# Antibody Fv designs against an ACT domain-containing protein

Target, from an Acidobacteriota bacterium: MAIMKQITVFLENVPGRLATLCNTLEERGVNLQAMTTSETSEYGVVRMIVDDVDAATEALKQVELPFSIVDVLGVEFPDKPGALGKVTLQLANAGVNVDYAYITVASDSGNALGVFKVADPPKAEAILLSASSEDQ

Starting Fv, with heavy (H:) and light (L:) chains each numbered sequentially: VH: EVQLLESGPGLVKPSQTLSLTCTVSGGSISSENFDWSWIRQHPGKGLEWIGYIDSKGKTEYNPSLKSRVAMSVDTSKNQFSLTLSSVTAADTAVYYCARGYSVLYAVDIWGQGTLVTVSS VL: DIQMTQSPSSLSASVGDRVTIACRASQSVEDQLNWYQQKPGKAPKLLIYAMDERDSGVPSRFSGSGSGTDFTLTISSVRPEDFATYFCQQTYSEPWTFGQGTKVDIK

This is the structural model for those sequences.
């Protein structure tokens, strides 16, 4: 479980823009660990976790794309029925609102990796660690 | 480092045409990632968007000004321009040129601004 | 035109105070809401775009929130350099319109 940096990139709703973004990062040796996309009526939103945030942001500046960086909570859990539900219930019981989340496979373990946008990632991490130590 | 600088006369007589040019340095006006805007700030008041032009010359203008406004881009000089016809004292303002993202229209770079006074 | 209304029109704060500025749109602008900082005699500077996304180099004490019609800019612990006028702007529907501004004075 870790506090991670998420890069958010804003793209036109035009075919090929996401592929260009991914190729730009690949050309600079940046590995995408997690990604999700969403759209508004006017633009697409790409949220991603990368292995080298500094390299990614330099690439984004060079190609002049709008982006931002925010702290998010990363949680590894077993890729089994009910595992995500336990994590989300622990957050809900502690009054932690989740603005959004996305799930991928953790690169090293094959577990699920959940990425959660919350108002206070360190506080949410502390809550989940306390709940984990109370479990047997 | 991208910078924008406004140029043009600071005093214009009523009924004449105000003409301003923005010079872009440290970046290309031809980039499809940006739209180029004019925004003005009236003395002691808020900001008013005048319009934007994209790298291909497509324009969008504030409807309140549309009949008097024209914008153009000159890629060979890395410049874009504003004309505002039939000016009155109400057009007295600080005029900013600005760069905004095409995808969000958020203005990420502003020129320093130039005061244009409309007076007899 | 979408009217943007800021409140308060001005405020005074001590260094370290939490400052909040409200911006209300006359109709929904979804998340297409930007915030700018303008110091006397200077051009505005982008702080926040797309409602809650900080521009590169903007200190983390600045944050945006809200949705639809009601938006807030927050400075979690105000510093002397935060003395400025702050503007919201919608880019959902042309013409792009700005709020009237909120002046923040540091005591």
């Amino acid at each position: 479980m870790a506090i991670m940096k998420q890069i958010t990139v804003f793209l036109e709703n035009v075919p090929g823009r996401l592929a260009t973004l991914c190729n730009t990062l690949e050309e600079r040796g940046v590995n995408l660990q997690a990604m999700t996309t969403s759209e508004t009526s006017e633009y697409g939103v790409v949220r991603m976790i990368v292995d080298d945030v500094d390299a990614a942001t330099e690439a984004l500046k060079q190609v002049e794309l709008p982006f931002s960086i925010v702290d998010v909570l990363g949680v590894e859990f077993p890729d089994k029925p009910g595992a995500l539900g336990k994590v989300t219930l622990q957050l809900a019981n502690a009054g932690v609102n989740v603005d959004y989340a996305y799930i991928t496979v953790a690169s090293d373990s094959g577990n699920a990796l959940g990425v959660f946008k919350v108002a206070d990632p360190p506080k949410a991490e502390a809550i989940l660690l306390s709940a984990s130590s109370e479990d047997q | 480092e991208v910078q924008l600088l406004e140029s043009g006369p600071g005093l214009v007589k009523p009924s004449q045409t105000l003409s301003l040019t923005c010079t872009v340095s440290g970046g290309s006006i031809s980039s499809e990632n940006f739209d180029w805007s004019w925004i003005r700030q009236h003395p002691g008041k808020g900001l008013e968007w005048i319009g934007y032009i994209d790298s291909k010359g497509k324009t969008e203008y504030n409807p309140s000004l549309k009949s008097r406004v024209a914008m153009s881009v000159d890629t060979s000089k890395n410049q874009f321009s504003l004309t505002l016809s039939s000016v009155t004292a109400a057009d007295t303002a600080v005029y900013y040129c600005a760069r905004g993202y095409s995808v969000l229209y958020a203005v990420d770079i502003w020129g320093q601004g130039t005061l244009v006074t409309v007076s007899s | 035109d979408i009217q943007m209304t800021q409140s308060p029109s001005s405020l005074s704060a001590s260094v370290g105070d939490r400052v909040t500025i409200a911006c209300r749109a006359s109709q929904s602008v979804e998340d297409q809401l930007n915030w700018y900082q303008q110091k006397p005699g200077k051009a505005p500077k982008l702080l926040i775009y797309a409602m809650d996304e900080r521009d590169s180099g903007v200190p983390s004490r600045f944050s945006g929130s809200g949705s639809g019609t009601d938006f807030t800019l927050t400075i979690s612990s105000v510093r002397p350099e935060d003395f400025a006028t702050y503007f919201c702007q919608q880019t959902y529907s042309e013409p792009w319109t700005f709020g009237q501004g909120t002046k923040v004075d540091i005591k």

All structures and binding effects here are model predictions, not experimental findings.

## Methionine in place of L:Ala50

Predicted binding strength for the methionine variant seems about level with the reference, meaning the best design so far. In CDR-L2, alanine rests against target Phe10, whereas the longer methionine reaches target Tyr43 instead. L:Gln32 also loses contact with target Glu42. The exchange of contacts appears to bring no net gain, and the starting design remains the reference.

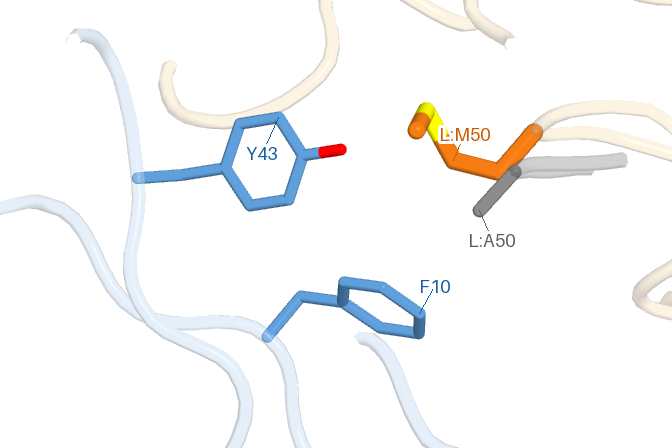
Methionine in place of L:Ala50 near target Phe10 and Tyr43, with the old side chain gray, the new one orange and target residues blue. In every panel, a dashed line is a polar contact in that particular model; the text goes by what most predictions agree on, which may be fewer bonds.

## Isoleucine in place of L:Ser56

With isoleucine here, the binder is predicted to bind more avidly. The CDR-L2 serine only grazes target Lys61, while isoleucine packs against Phe67 and Ile69 on a target strand. A branched hydrocarbon probably covers this nonpolar patch better than a small hydroxyl side chain can. This design becomes the reference.

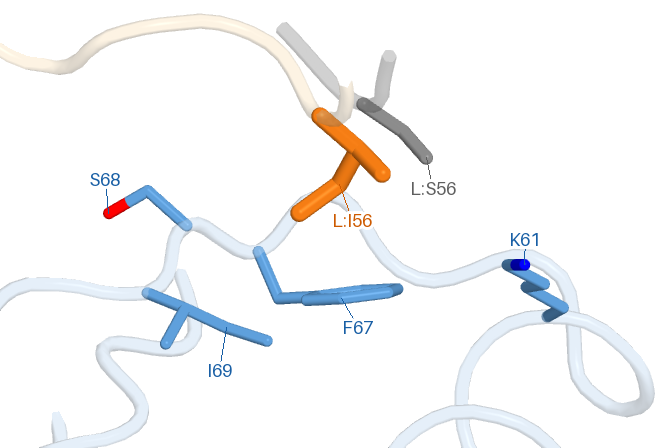
Isoleucine in place of L:Ser56, with target Lys61, Phe67, Ser68 and Ile69.

## Glutamine in place of H:Ser102, threonine in place of L:Ile56

In the model, this pair appears to compromise binding. The design has no reliable pose, so its contacts are unknown. Threonine is smaller and more polar than isoleucine and may suit target Phe67 and Ile69 less well. However, the CDR-H3 replacement, where serine only brushes target Glu12, could also contribute. Neither is kept.

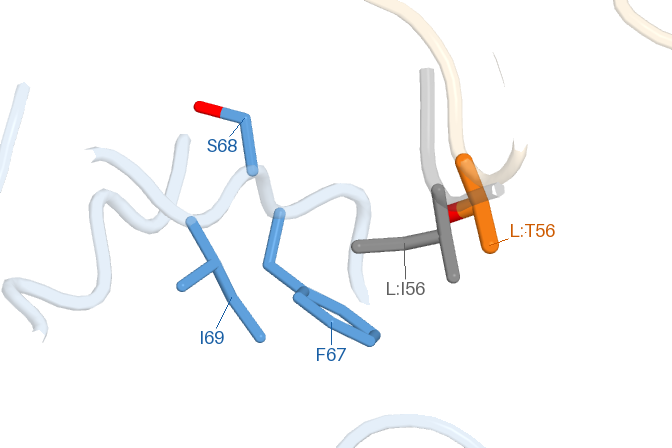
Threonine in place of L:Ile56, with target Phe67, Ser68 and Ile69.

## Tyrosine in place of H:Leu104

Introduce tyrosine here and the predicted result is a steep decline in binding. In the reference, this CDR-H3 leucine sits against target Phe10 and Tyr43. The variant cannot be placed with confidence, but a longer, rigid ring with a polar tip may fit poorly against those aromatics. Leucine stays.

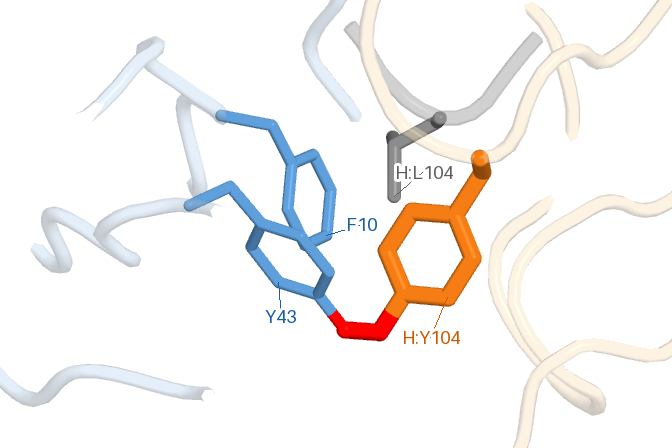
Tyrosine in place of H:Leu104, with target Phe10 and Tyr43.

## Glutamate in place of H:Asn33

The computed effect of glutamate on binding is strongly negative. The CDR-H1 asparagine hydrogen-bonds to the target backbone at Val63 and Glu64, and the variant has no dependable pose. Glutamate lacks the amide's hydrogen-bond donor and would bring negative charge near target Glu64, either of which could explain the loss. Asparagine stays.

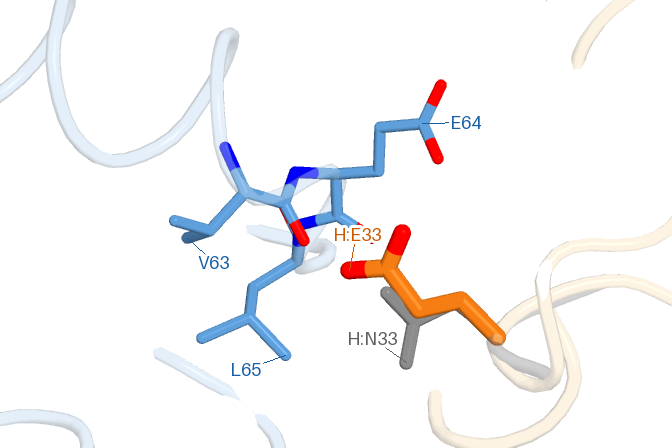
Glutamate in place of H:Asn33, laid onto the earlier design's pose, with target Val63, Glu64 and Leu65.

## Asparagine in place of H:Glu60, histidine in place of H:Tyr105, serine in place of L:Ile56, phenylalanine in place of L:Trp96

This variant is predicted to be a worse binder than the reference, and its pose is uncertain. Of the original residues, only L:Ile56 touches the target consistently. Returning it to serine plausibly gives up the packing on target Phe67 and Ile69, although the other replacements might disturb the binder's own loops. None is carried forward.

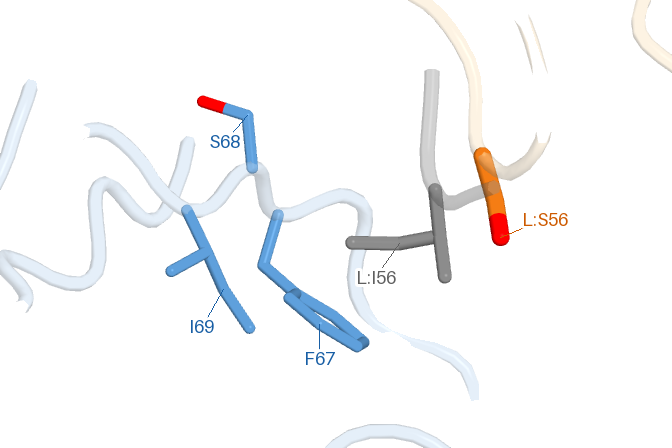
Serine in place of L:Ile56, with target Phe67, Ser68 and Ile69.

## Leucine in place of L:Gln32, tyrosine in place of L:Glu53

Predicted binding strength for this variant seems higher than for the reference. In CDR-L1, leucine packs against target Tyr43, as glutamine does. In CDR-L2, glutamate touches target Phe10 and hydrogen-bonds to Ser68, while tyrosine gives up that bond and lies across target Thr8, Phe10, Ser68 and Val70.

Nearby, L:Tyr49 gains contact with target Pro66, and the L:Arg54 backbone hydrogen-bonds to target Ser68. Broader coverage of the strands is a plausible cause, though neither replacement is tested alone. Both enter the reference.

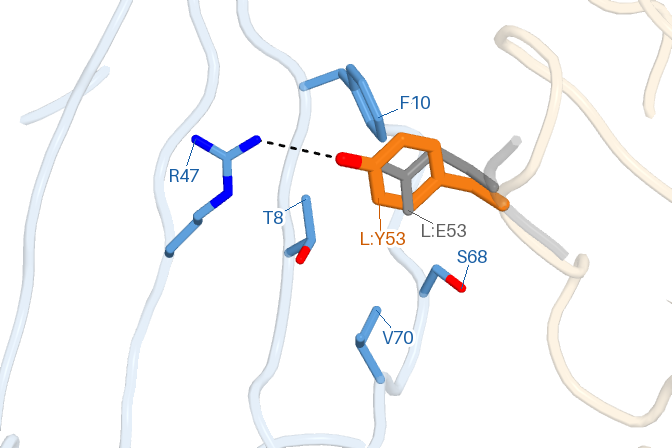
Tyrosine in place of L:Glu53, with target Thr8, Phe10, Arg47, Ser68 and Val70.

## Glutamine in place of H:Val103

With glutamine here, the binder is expected to bind less avidly. The CDR-H3 valine nestles against target Phe10, Leu11, Glu12 and Pro66. Glutamine keeps the latter two contacts and hydrogen-bonds to the Phe10 backbone, while H:Ser102 gains a bond to target Glu12.

However, H:Tyr101 loses target Leu65, and L:Tyr49 loses both target Pro66 and its bond to the Ser68 backbone. The new polar contacts apparently do not repay the lost packing, so valine stays.

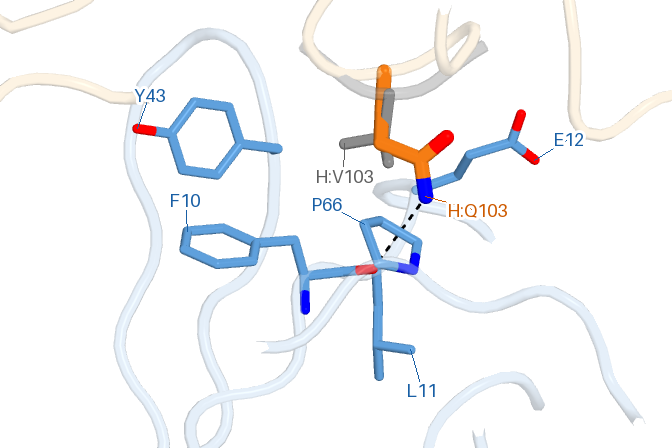
Glutamine in place of H:Val103, with target Phe10, Leu11, Glu12, Tyr43 and Pro66.

## Alanine in place of H:Phe34, arginine in place of H:Tyr101, arginine in place of L:Leu32, alanine in place of L:Arg54

In the model, this combination appears to compromise binding severely, and no trustworthy pose emerges. It removes the H:Phe34 ring from target Glu64 and the H:Tyr101 ring from the target's Glu64–Pro66 loop. It also puts a charge where leucine meets target Tyr43. L:Arg54 bonds through its backbone, which alanine could in principle still do. Lost packing is a likely cause, but the blame cannot be divided. The reference stands.

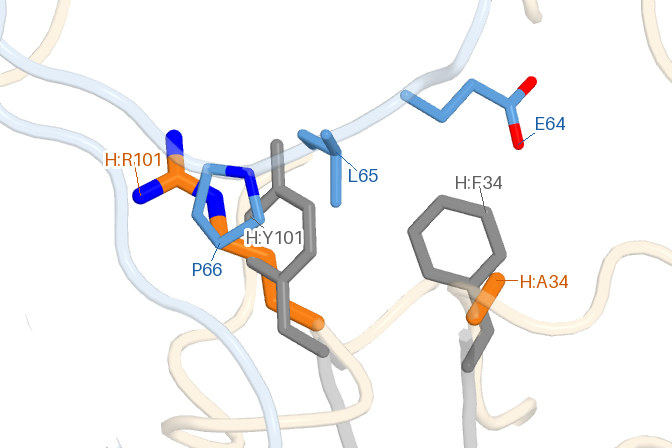
Arginine in place of H:Tyr101 and alanine in place of H:Phe34, with target Glu64, Leu65 and Pro66.

## Alanine in place of H:Ser31

Introduce alanine here and the prediction is a decline in binding. The CDR-H1 serine hydrogen-bonds to target Glu64, which alanine, lacking a hydroxyl, hardly reaches. H:Asn33 also loses packing on that glutamate, and L:Tyr49 loses target Pro66. A new salt bridge from H:Arg99 to target Glu64 and a hydrogen bond from H:Ser102 to target Glu12 seem not to compensate. Serine stays.

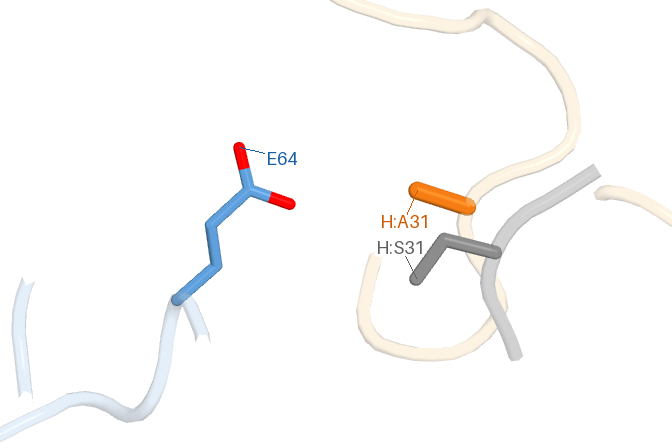
Alanine in place of H:Ser31, with target Glu64.

## Phenylalanine in place of L:Tyr49

The computed effect of phenylalanine on binding is positive. This framework tyrosine packs on target Phe10 and Pro66 and hydrogen-bonds to the backbone of Phe67 and Ser68. Phenylalanine forfeits those bonds but keeps the packing and extends it to Phe67, while L:Tyr53 loses target Val70. Perhaps a purely nonpolar ring settles better here, avoiding the cost of stripping water from a hydroxyl. This design becomes the reference.

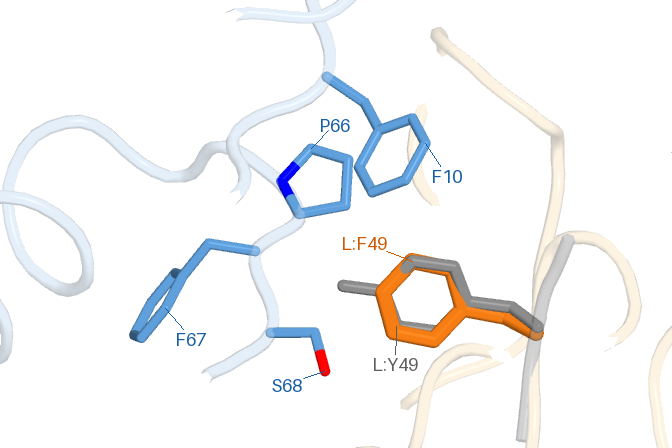
Phenylalanine in place of L:Tyr49, with target Phe10, Pro66, Phe67 and Ser68.

## Tryptophan in place of L:Phe49, valine in place of L:Ile56

This variant is predicted to be a far worse binder than the reference. Tryptophan touches the same target residues as phenylalanine: Phe10, Pro66 and Phe67. The shorter valine keeps target Phe67 but misses Ile69, and H:Tyr101 loses target Glu64 and Leu65. The bulkier ring may shift the binder, or valine may leave a gap; the two effects cannot be separated. Neither replacement is kept.

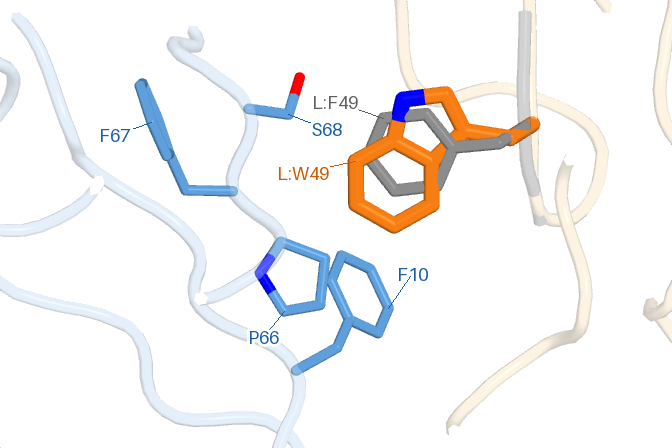
Tryptophan in place of L:Phe49, with target Phe10, Pro66, Phe67 and Ser68.

## Tryptophan in place of H:Tyr101, arginine in place of H:Ser102, methionine in place of L:Ala50, lysine in place of L:Tyr92

Predicted binding strength for this variant seems higher than for the reference. Tryptophan keeps tyrosine's contacts with target Glu64 and Pro66 but not Leu65. Methionine, about neutral alone in the starting design, now spans target Phe10 and Tyr43. Arginine and lysine replace residues that skim target Glu12 and Glu42, respectively, and make no lasting contact themselves.

H:Asn33 loses its bond to the target Val63 backbone and its packing on Glu64, and H:Leu104 loses target Tyr43. The contacts do not clearly explain the gain, though added positive charge might complement the nearby target glutamates. All four replacements enter the reference.

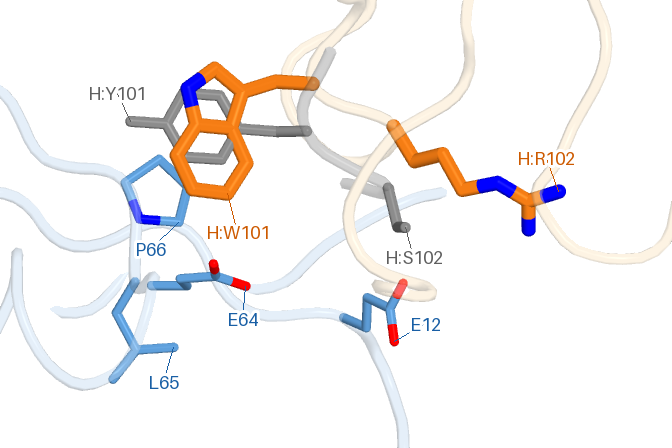
Tryptophan in place of H:Tyr101 and arginine in place of H:Ser102, with target Glu12, Glu64, Leu65 and Pro66.

## Leucine in place of H:Phe34

With leucine here, the binder is expected to bind about as before. Both side chains pack against target Glu64, suggesting that this CDR-H1 position does not need a ring. H:Asn33 trades its bond to that glutamate for one to the target Val63 backbone and touches Leu65. H:Arg99 gains a salt bridge to target Glu64, while H:Trp101 loses contact with it. These shifts seem to cancel, and phenylalanine stays.

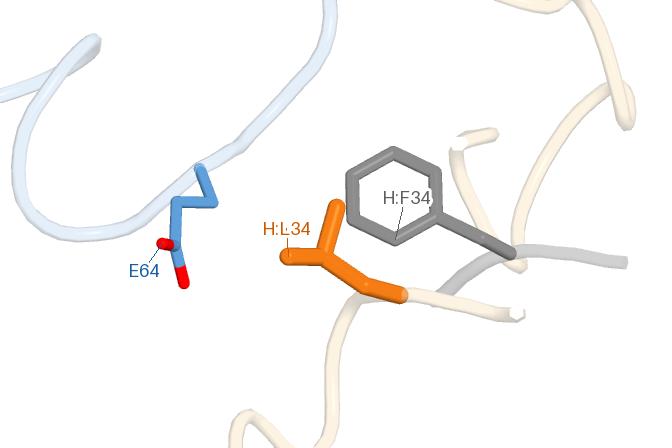
Leucine in place of H:Phe34, with target Glu64.

## The final design and what the target favors

The best design carries H:Trp101, H:Arg102, L:Leu32, L:Phe49, L:Met50, L:Tyr53, L:Ile56 and L:Lys92. It is predicted to bind far better than the start, with moderate confidence in the modelled interface.

Final sequence: VH: EVQLLESGPGLVKPSQTLSLTCTVSGGSISSENFDWSWIRQHPGKGLEWIGYIDSKGKTEYNPSLKSRVAMSVDTSKNQFSLTLSSVTAADTAVYYCARGWRVLYAVDIWGQGTLVTVSS VL: DIQMTQSPSSLSASVGDRVTIACRASQSVEDLLNWYQQKPGKAPKLLIFMMDYRDIGVPSRFSGSGSGTDFTLTISSVRPEDFATYFCQQTKSEPWTFGQGTKVDIK

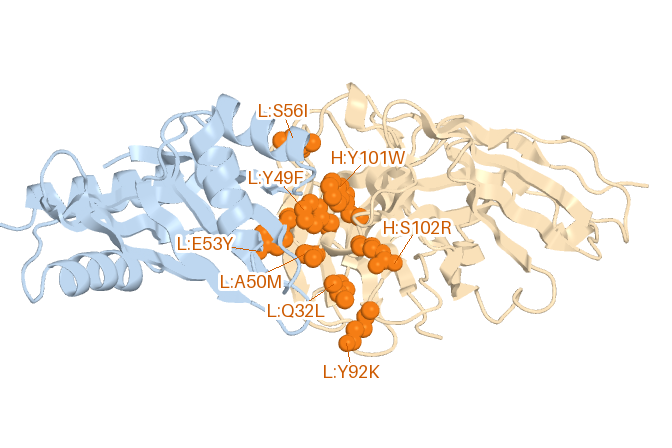
The whole final complex, with the target pale blue, the binder pale orange and side chains that differ from the start as orange spheres.

The predictions favor nonpolar packing around target Phe10, Pro66 and Phe67. Compact aliphatic residues suit H:103 and H:104, phenylalanine suits L:49, and isoleucine suits L:56. L:Met50 and L:Tyr53 extend the coverage of Phe10, although each arrives with other replacements. At the edges, L:Asp31 hydrogen-bonds to target Tyr43, L:Tyr53 to target Arg47, and the L:Arg54 backbone to target Ser68.

Around target Glu64, the predictions favor neutral hydrogen-bond donors at H:31 and H:33, backed by phenylalanine or leucine at H:34 and an aromatic at H:101.

They disfavor glutamate at H:33, alanine at H:31, glutamine at H:103 and tyrosine at H:104. Smaller residues at L:56 and tryptophan at L:49 are also suspect, though their losses against the reference come only in combinations. In these models, an extra hydrogen bond is no sure gain when it costs close packing.